A surface that mixes exposed hydrocarbon with charged and polar groups asks a binder to cover the first while finding partners for the rest. This site on a bacterial tRNA/rRNA methyltransferase SpoU type domain-containing protein presents a helical leucine among arginines, glutamates and amides, next to a loop and a strand.

Target sequence: MGLRHRRKEKRTAEEHALWKFERQRRQNLQAEPGQFPVTLVLDHLKPDFNIGKIFRSAHAFGACDVHLIGIEHFDPSPAVGSFKWVPAHFYKSWEECLSTLKADQYSFYALCPTAQQYLAQTTLSRKSAFILGHEEFGIRSEILSDPMVTPLAIEQFGDVDSLNVSVAASISLYEYCKQHSNG

Starting 66-residue minibinder: SEEEEAEALIAAYIALLLAAESEDQLDAVWDAAEGLSPENREELYRQFRVAYRYRRRNGLLPKSLQ

Predicted structure:
């Protein structure tokens, strides 16, 4: 009873969590693009709270969609319903995602704290894709070495190690809107 | 061919989703679609998004999808 009961309960809980994510993903298929041609590329982020927070910011700032690489599921609870409003596109590889967004003429900016070029001092293209990497490992070398990708840093003046990935996403969207939402 | 059969099956699911008259019918079709291979389910998602958006923009959605 104990071990079999625990495995059954864990499998049922995992099945319920997956069912919940998949139902919201079905609802997401009905989402209309946001008003601005700015998007986020989430590369191998942990399937925890940050992705849901990023969807909330994407909706708040009018991002047209979100692209997820190597992310099979995530906890949508922190999105507070916004997962159904911001189109989500899922990919197995950077090549697939790049091919899609390049065809739509997006410029790519990878948020990398060691980059020498600063976000606040960069004129962003009208079609901007911000790439966010793993919370611990950062942006993968495959992406950083791609000549289509411009690494950008958010300038820091304090002593913290790095910004949370959802905070970096929000700052990038805010800067884009500052440059482009007046038009 | 297997590709043609998969395309026909995906088209059939899209037609059923767009013809659903209630949320219960819509849910039943989505639940049946879970039996598709992961590759075919991803393609269904992609094609449904396009079809849904077209119908919404042209006032052609059934009430179950409004």
């Amino acid at each position: 009873m104990g071990l079999r009961h625990r495995r059954k309960e864990k499998r049922t809980a995992e099945e319920h969590a997956l069912w919940k994510f998949e139902r919201q993903r079905r609802q997401n298929l009905q989402a209309e693009p946001g008003q601005f041609p700015v998007t986020l590329v989430l590369d191998h982020l942990k399937p925890d709270f940050n992705i849901g927070k990023i969807f909330r910011s994407a909706h708040a700032f009018g991002a047209c969609d979100v692209h997820l690489i190597g992310i099979e599921h995530f906890d949508p609870s922190p999105a507070v319903g916004s997962f159904k409003w911001v189109p989500a596109h899922f990919y197995k590889s950077w090549e697939e995602c790049l091919s899609t967004l390049k065809a739509d003429q997006y410029s790519f900016y990878a948020l990398c704290p060691t980059a020498q070029q600063y976000l606040a001092q960069t004129t962003l293209s009208r079609k901007s894709a911000f790439i966010l990497g793993h919370e611990e490992f950062g942006i993968r070398s495959e992406i950083l070495s791609d000549p289509m990708v411009t690494p950008l840093a958010i300038e820091q003046f304090g002593d913290v190690d790095s910004l949370n990935v959802s905070v970096a996403a929000s700052i990038s969207l805010y800067e884009y809107c500052k440059q482009h939402s007046n038009g | 061919s297997e590709e043609e059969e998969a395309e026909a099956l995906i088209a059939a699911y899209i037609a059923l989703l767009l013809a659903a008259e209630s949320e219960d019918q819509l849910d039943a079709v989505w639940d049946a679609a879970e039996g598709l291979s992961p590759e075919n389910r991803e393609e269904l998602y992609r094609q449904f998004r396009v079809a849904y958006r077209y119908r919404r923009r042209n006032g052609l959605l059934p009430k179950s999808l409004q």

All structures are modeled, and all binding outcomes are predicted from them rather than measured.

The binder initially engages through helices 2 and 3. Each mutant is made from, and compared with, the baseline, meaning the best design so far. Mutations always refer to the binder.

## Mutant 1: R49T

R49T is predicted to impair binding severely. From helix 3, Arg49 hydrogen-bonds to target Asn28 and the backbones of Asn28 and Ala88, while lying against Leu29 and His89. Threonine is probably too short to replace these contacts, and the mutant finds no reliable placement.

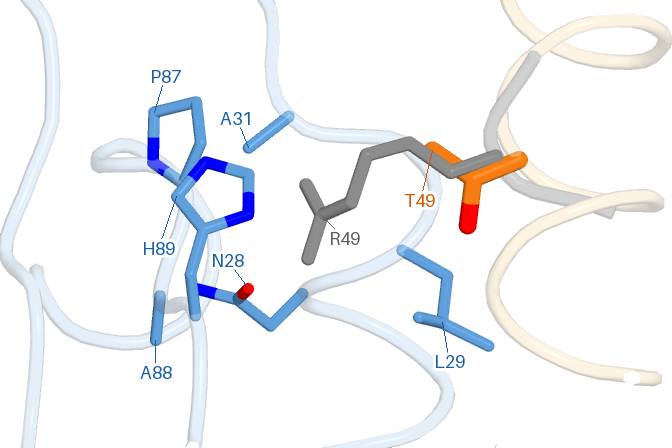
R49T overlaid on the baseline pose near target Asn28, Leu29 and Ala88, with the old side chain gray, the new one orange and target residues blue. The close-ups each come from a single predicted structure, whose polar contacts are dashed; the text goes by what most predictions agree on, which may be fewer bonds.

## Mutant 2: D27Q, E34Y, R56N

With D27Q, E34Y and R56N, computed binding stays about level. The three positions lose salt bridges to target Arg23, Arg26 and Glu32, respectively. In possible compensation, Tyr34 replaces a like-charge encounter with target Glu22 by packing, and Asn56 hydrogen-bonds to Glu32. The baseline stands.

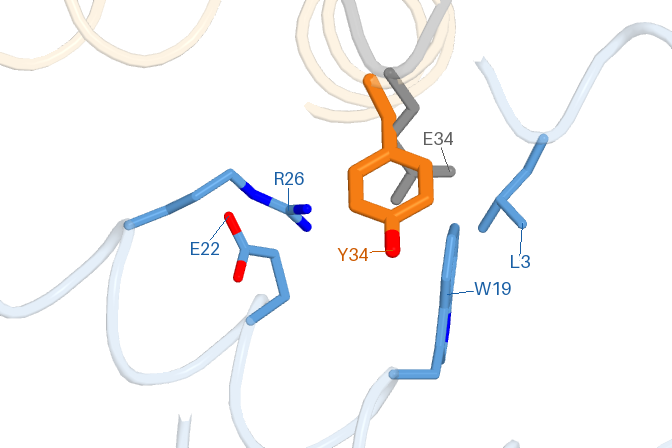
E34Y near target Trp19, Glu22 and Arg26.

## Mutant 3: W30L, F48Y, R49Q

W30L, F48Y and R49Q leave expected affinity essentially unchanged and are not kept. Leu30 still covers target Arg26 and Leu29, and Tyr48 adds a hydrogen bond to target Gln30. Gln49 retains contact with target Leu29 and the Ala88 backbone but gives up Asn28 and His89, so gains and losses may cancel.

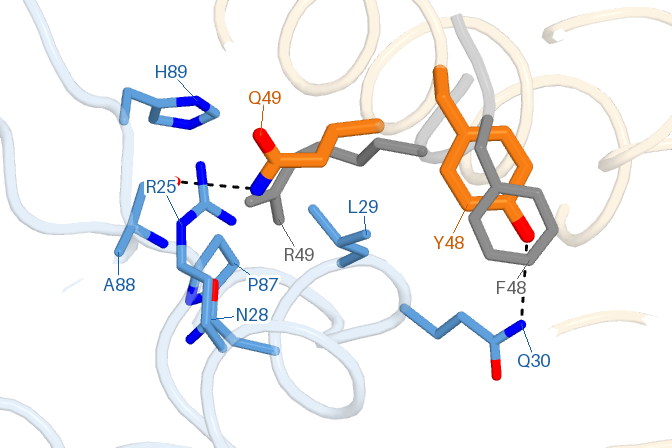
R49Q and F48Y near target Leu29, Gln30 and Ala88.

## Mutant 4: D31W, R49L

The D31W and R49L pair comes out far behind in the prediction. It removes both the Asp31 salt bridge to target Arg26 and the hydrogen-bonding group of Arg49. No dependable complex emerges, and the two effects cannot be separated.

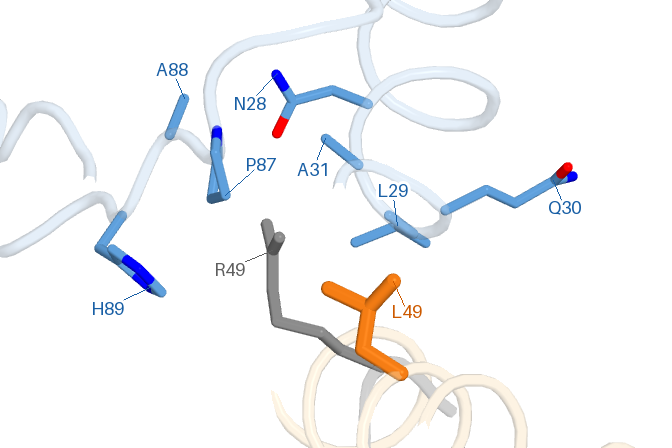
R49L overlaid on the baseline pose near target Asn28, Leu29 and His89.

## Mutant 5: A11E, F48Y

A11E and F48Y are predicted to improve binding, and both enter the baseline. Tyr48 in helix 3 keeps a ring against target Leu29, while its hydroxyl reaches Gln30. Elsewhere, Trp30 loses its backbone hydrogen bond with target Arg26, and Arg56 its salt bridge to target Glu32. Glu11 in helix 1 makes no persistent contact, so tyrosine is the likelier contributor, although it is not isolated and mutant 3 contains it without a net gain.

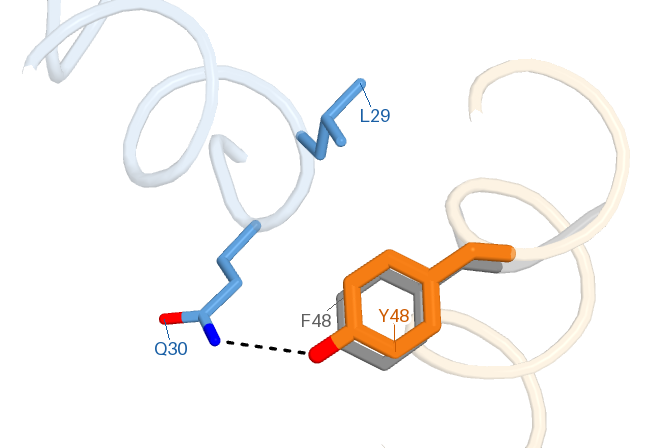
F48Y beside target Leu29 and Gln30.

## Mutant 6: N40D, Q47R, R56K

Computed binding hardly moves with N40D, Q47R and R56K, and the baseline stays. Positions 40 and 47 lack lasting target contacts before and after, while lysine at 56 only grazes target Glu32, as arginine does.

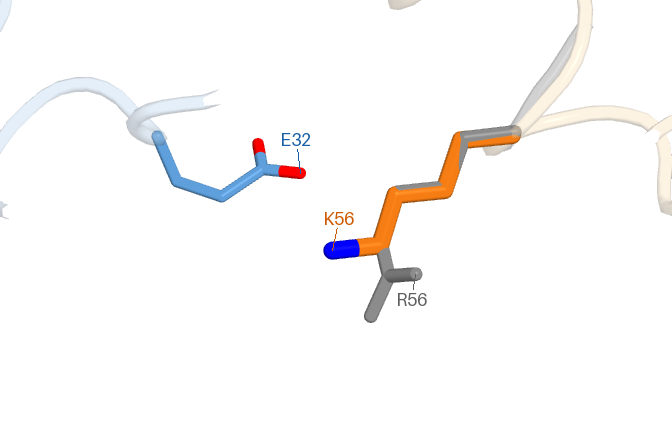
R56K near target Glu32, with the baseline overlaid on the new pose.

## Mutant 7: W30Y, A32D, R49M

W30Y, A32D and R49M are expected to reduce affinity greatly. The binder docks differently: Tyr30 meets target Arg126, Met49 meets target Pro37, and position 32 still has no steady partner. These contacts appear to be poor substitutes for the packing around target Leu29.

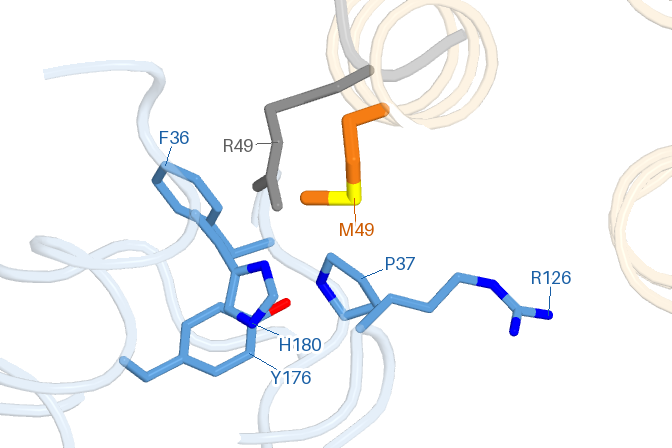
R49M near target Pro37 and Arg126, with the baseline overlaid on the new pose.

## Mutant 8: W30F

Computed binding goes up with W30F, which joins the baseline. Phenylalanine in helix 2 rests against target Arg26 and Leu29, just as tryptophan does. The smaller ring may fit more comfortably, but the unchanged contacts do not explain the gain.

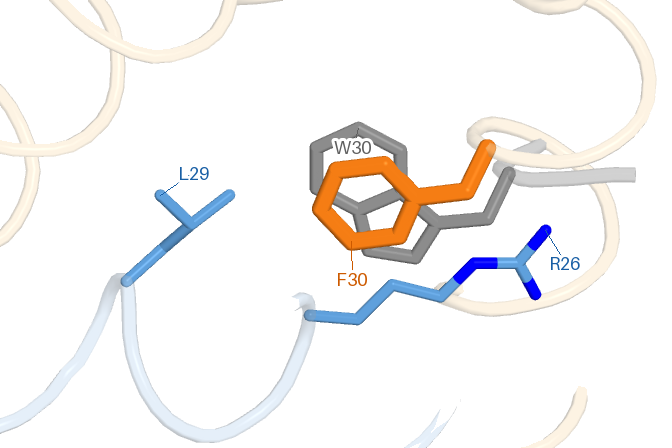
W30F beside target Arg26 and Leu29.

## Mutant 9: E42R, Y48P, R57Y

E42R, Y48P and R57Y send computed binding sharply down. Position 42 switches its salt bridge from target Arg25 to Glu22, Pro48 loses target Leu29 and Gln30, and Tyr57 loses a salt bridge to target Glu32. The binder shifts, gaining other salt bridges but drawing Arg49 off target Asn28 and Leu29. Proline may also distort helix 3.

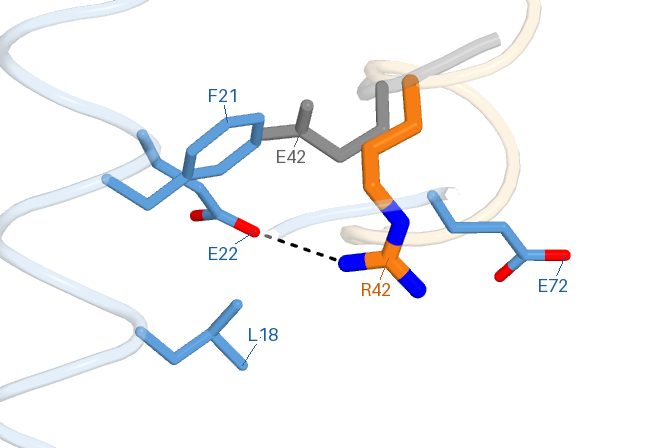
E42R near target Phe21 and Glu22, with the baseline overlaid on the new pose.

## Mutant 10: R53W, R56N

R53W with R56N is predicted to impair binding substantially. The binder moves, Trp53 only brushes target Pro33 where arginine packs against it, and Asn56 loses faint contacts with target Gln30 and Glu32. Removing positive charge near Glu32 may contribute, though R56N is tolerated in mutant 2.

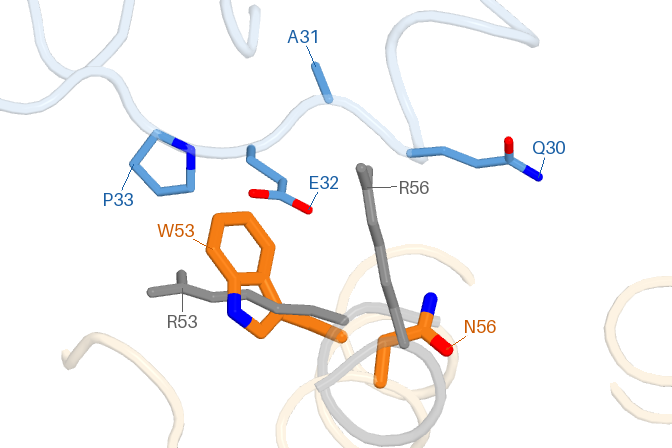
R53W and R56N near target Gln30, Glu32 and Pro33.

## Mutant 11: F30R, E34A, R49E

Together, F30R, E34A and R49E fall far behind in the prediction, with no well-defined docking. A positive charge replaces the ring beside target Arg26, the Glu34 salt bridge to that arginine is removed, and position 49 reverses charge. Any of these could be costly.

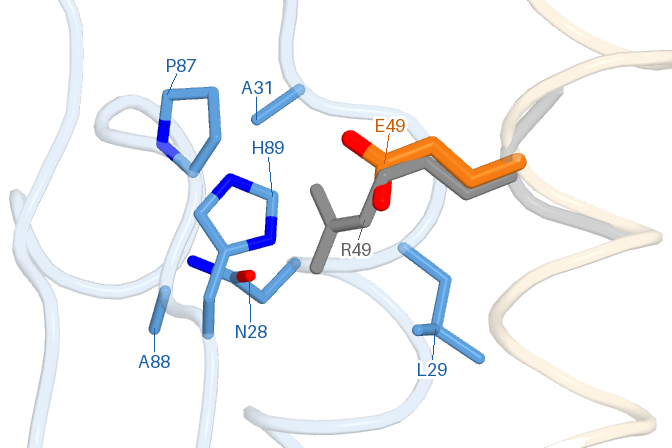
R49E overlaid on the baseline pose near target Asn28, Leu29 and Ala88.

## Mutant 12: A12K, E39D, S64G

A12K, E39D and S64G roughly tie with the baseline in the prediction and are not retained. Asp39 forms a salt bridge to target Lys92, while positions 12 and 64 remain without steady contacts. An ion pair at the rim may add little because water competes for both charges.

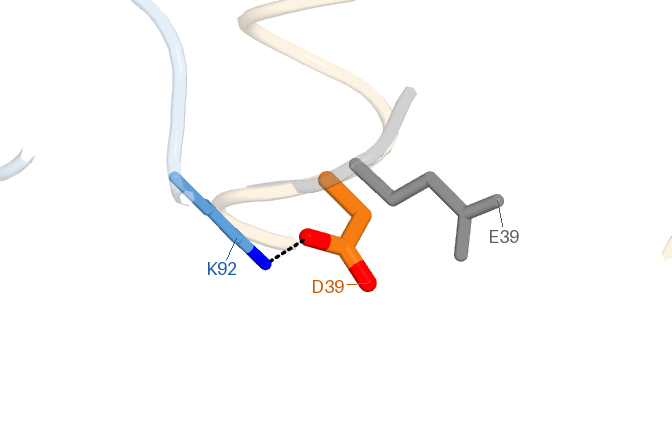
E39D beside target Lys92.

## Mutant 13: F30L, Y45F, Y52M

A large reduction in affinity is expected from F30L, Y45F and Y52M, and the binder's placement becomes uncertain. In the baseline, these rings cover target Arg25, Arg26, Leu29 and Gln30. Leu30 is tolerated in mutant 3, which points tentatively to the tyrosine replacements or the combination.

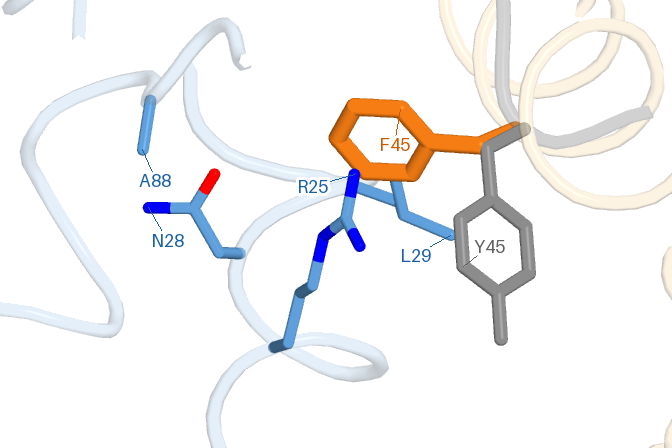
Y45F overlaid on the baseline pose near target Arg25 and Leu29.

## Mutant 14: R49M

R49M alone drives computed binding far down, leaving no reliable bound arrangement. Methionine cannot reproduce arginine's hydrogen bonds to target Asn28 and Ala88, which suggests that this baseline depends on at least some of them.

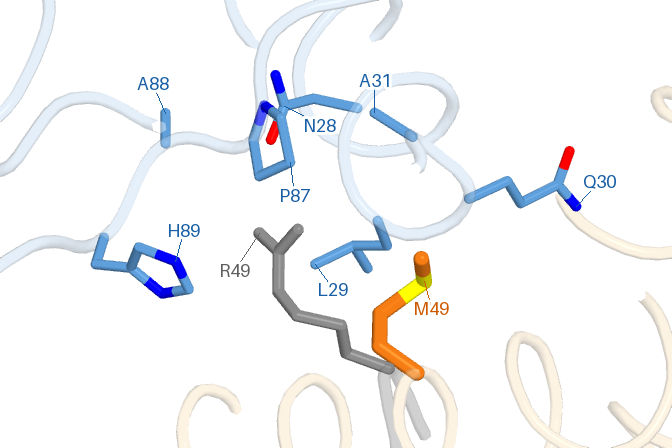
R49M overlaid on the baseline pose near target Asn28, Ala88 and His89.

## Mutant 15: Y52V

Y52V is predicted to impair binding. Valine in helix 3 still touches target Gln30, but the Tyr48 hydrogen bond to Gln30 and the Arg57 salt bridge to target Glu32 disappear. New contacts from Arg49 to target Pro87 and Arg56 to the Gln30 backbone apparently fall short. The larger ring may help position its neighbors.

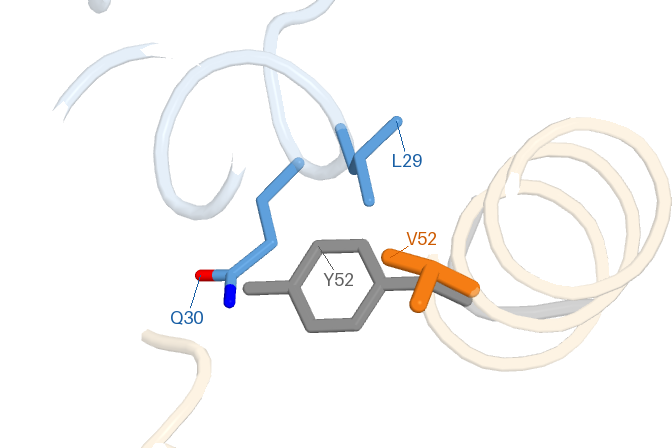
Y52V beside target Leu29 and Gln30.

## Mutant 16: Q47R, R49M, L65N

Q47R, R49M and L65N are expected to enhance affinity, and all are kept. Met49 lies against target Leu29, Pro87 and His89. Asn65, in a binder loop, hydrogen-bonds to target Gln30 where leucine has no steady contact, and position 47 remains without a partner. Since R49M alone is strongly unfavorable on the same baseline, one or both companions must change its effect. Asn65 plausibly steadies the complex enough for methionine to pack, but no mutant isolates it.

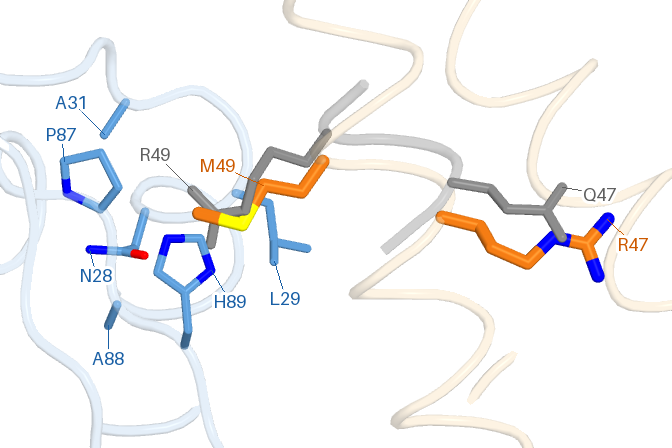
R49M and Q47R, shown with target Leu29, Pro87 and His89.

## The resulting design and the site's preferences

Mutant 16 is the best design overall and comes out far ahead of the start in the prediction, with a well-defined modeled interface. It carries A11E, W30F, Q47R, F48Y, R49M and L65N.

Final sequence: SEEEEAEALIEAYIALLLAAESEDQLDAVFDAAEGLSPENREELYRRYMVAYRYRRRNGLLPKSNQ

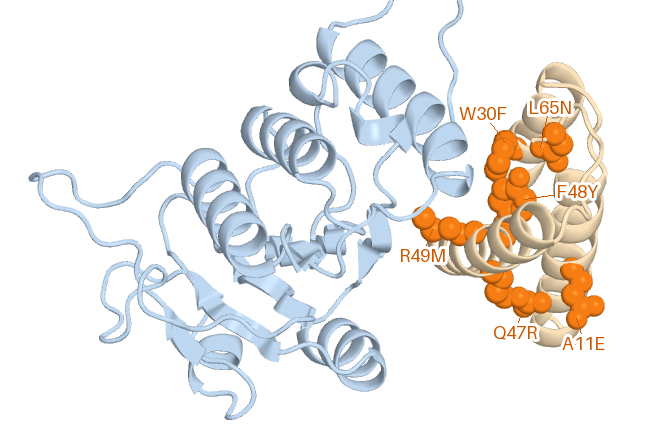
The final complex, with the target pale blue, the binder pale orange and side chains that differ from the start as orange spheres.

The predictions favor a largely aromatic cover over target Leu29, formed by binder Phe30, Tyr45 and Tyr48 together with position 49. Phenylalanine is preferred to tryptophan at 30. Position 49 accommodates a long hydrogen-bonding side chain, either arginine or, in one combination, glutamine, while methionine is favored only alongside Arg47 and Asn65. Target Gln30 is best served by packing from binder Tyr52 and hydrogen bonds from Tyr48 and Asn65.

Complementary charges surround this center. Binder Asp27, Asp31, Glu34 and Glu42 face the target's Arg23, Arg25 and Arg26, and binder Arg53, Arg56 and Arg57 meet the target loop from Ala31 to Pro33. Some of these salt bridges appear exchangeable, and adding one at the rim brings no clear gain. The predictions argue against threonine or unsupported methionine at 49 and valine at 52. Less certainly, because they occur only in combinations, they also disfavor leucine or glutamate at 49, proline at 48, arginine at 30 or 42, and tryptophan at 31 or 53.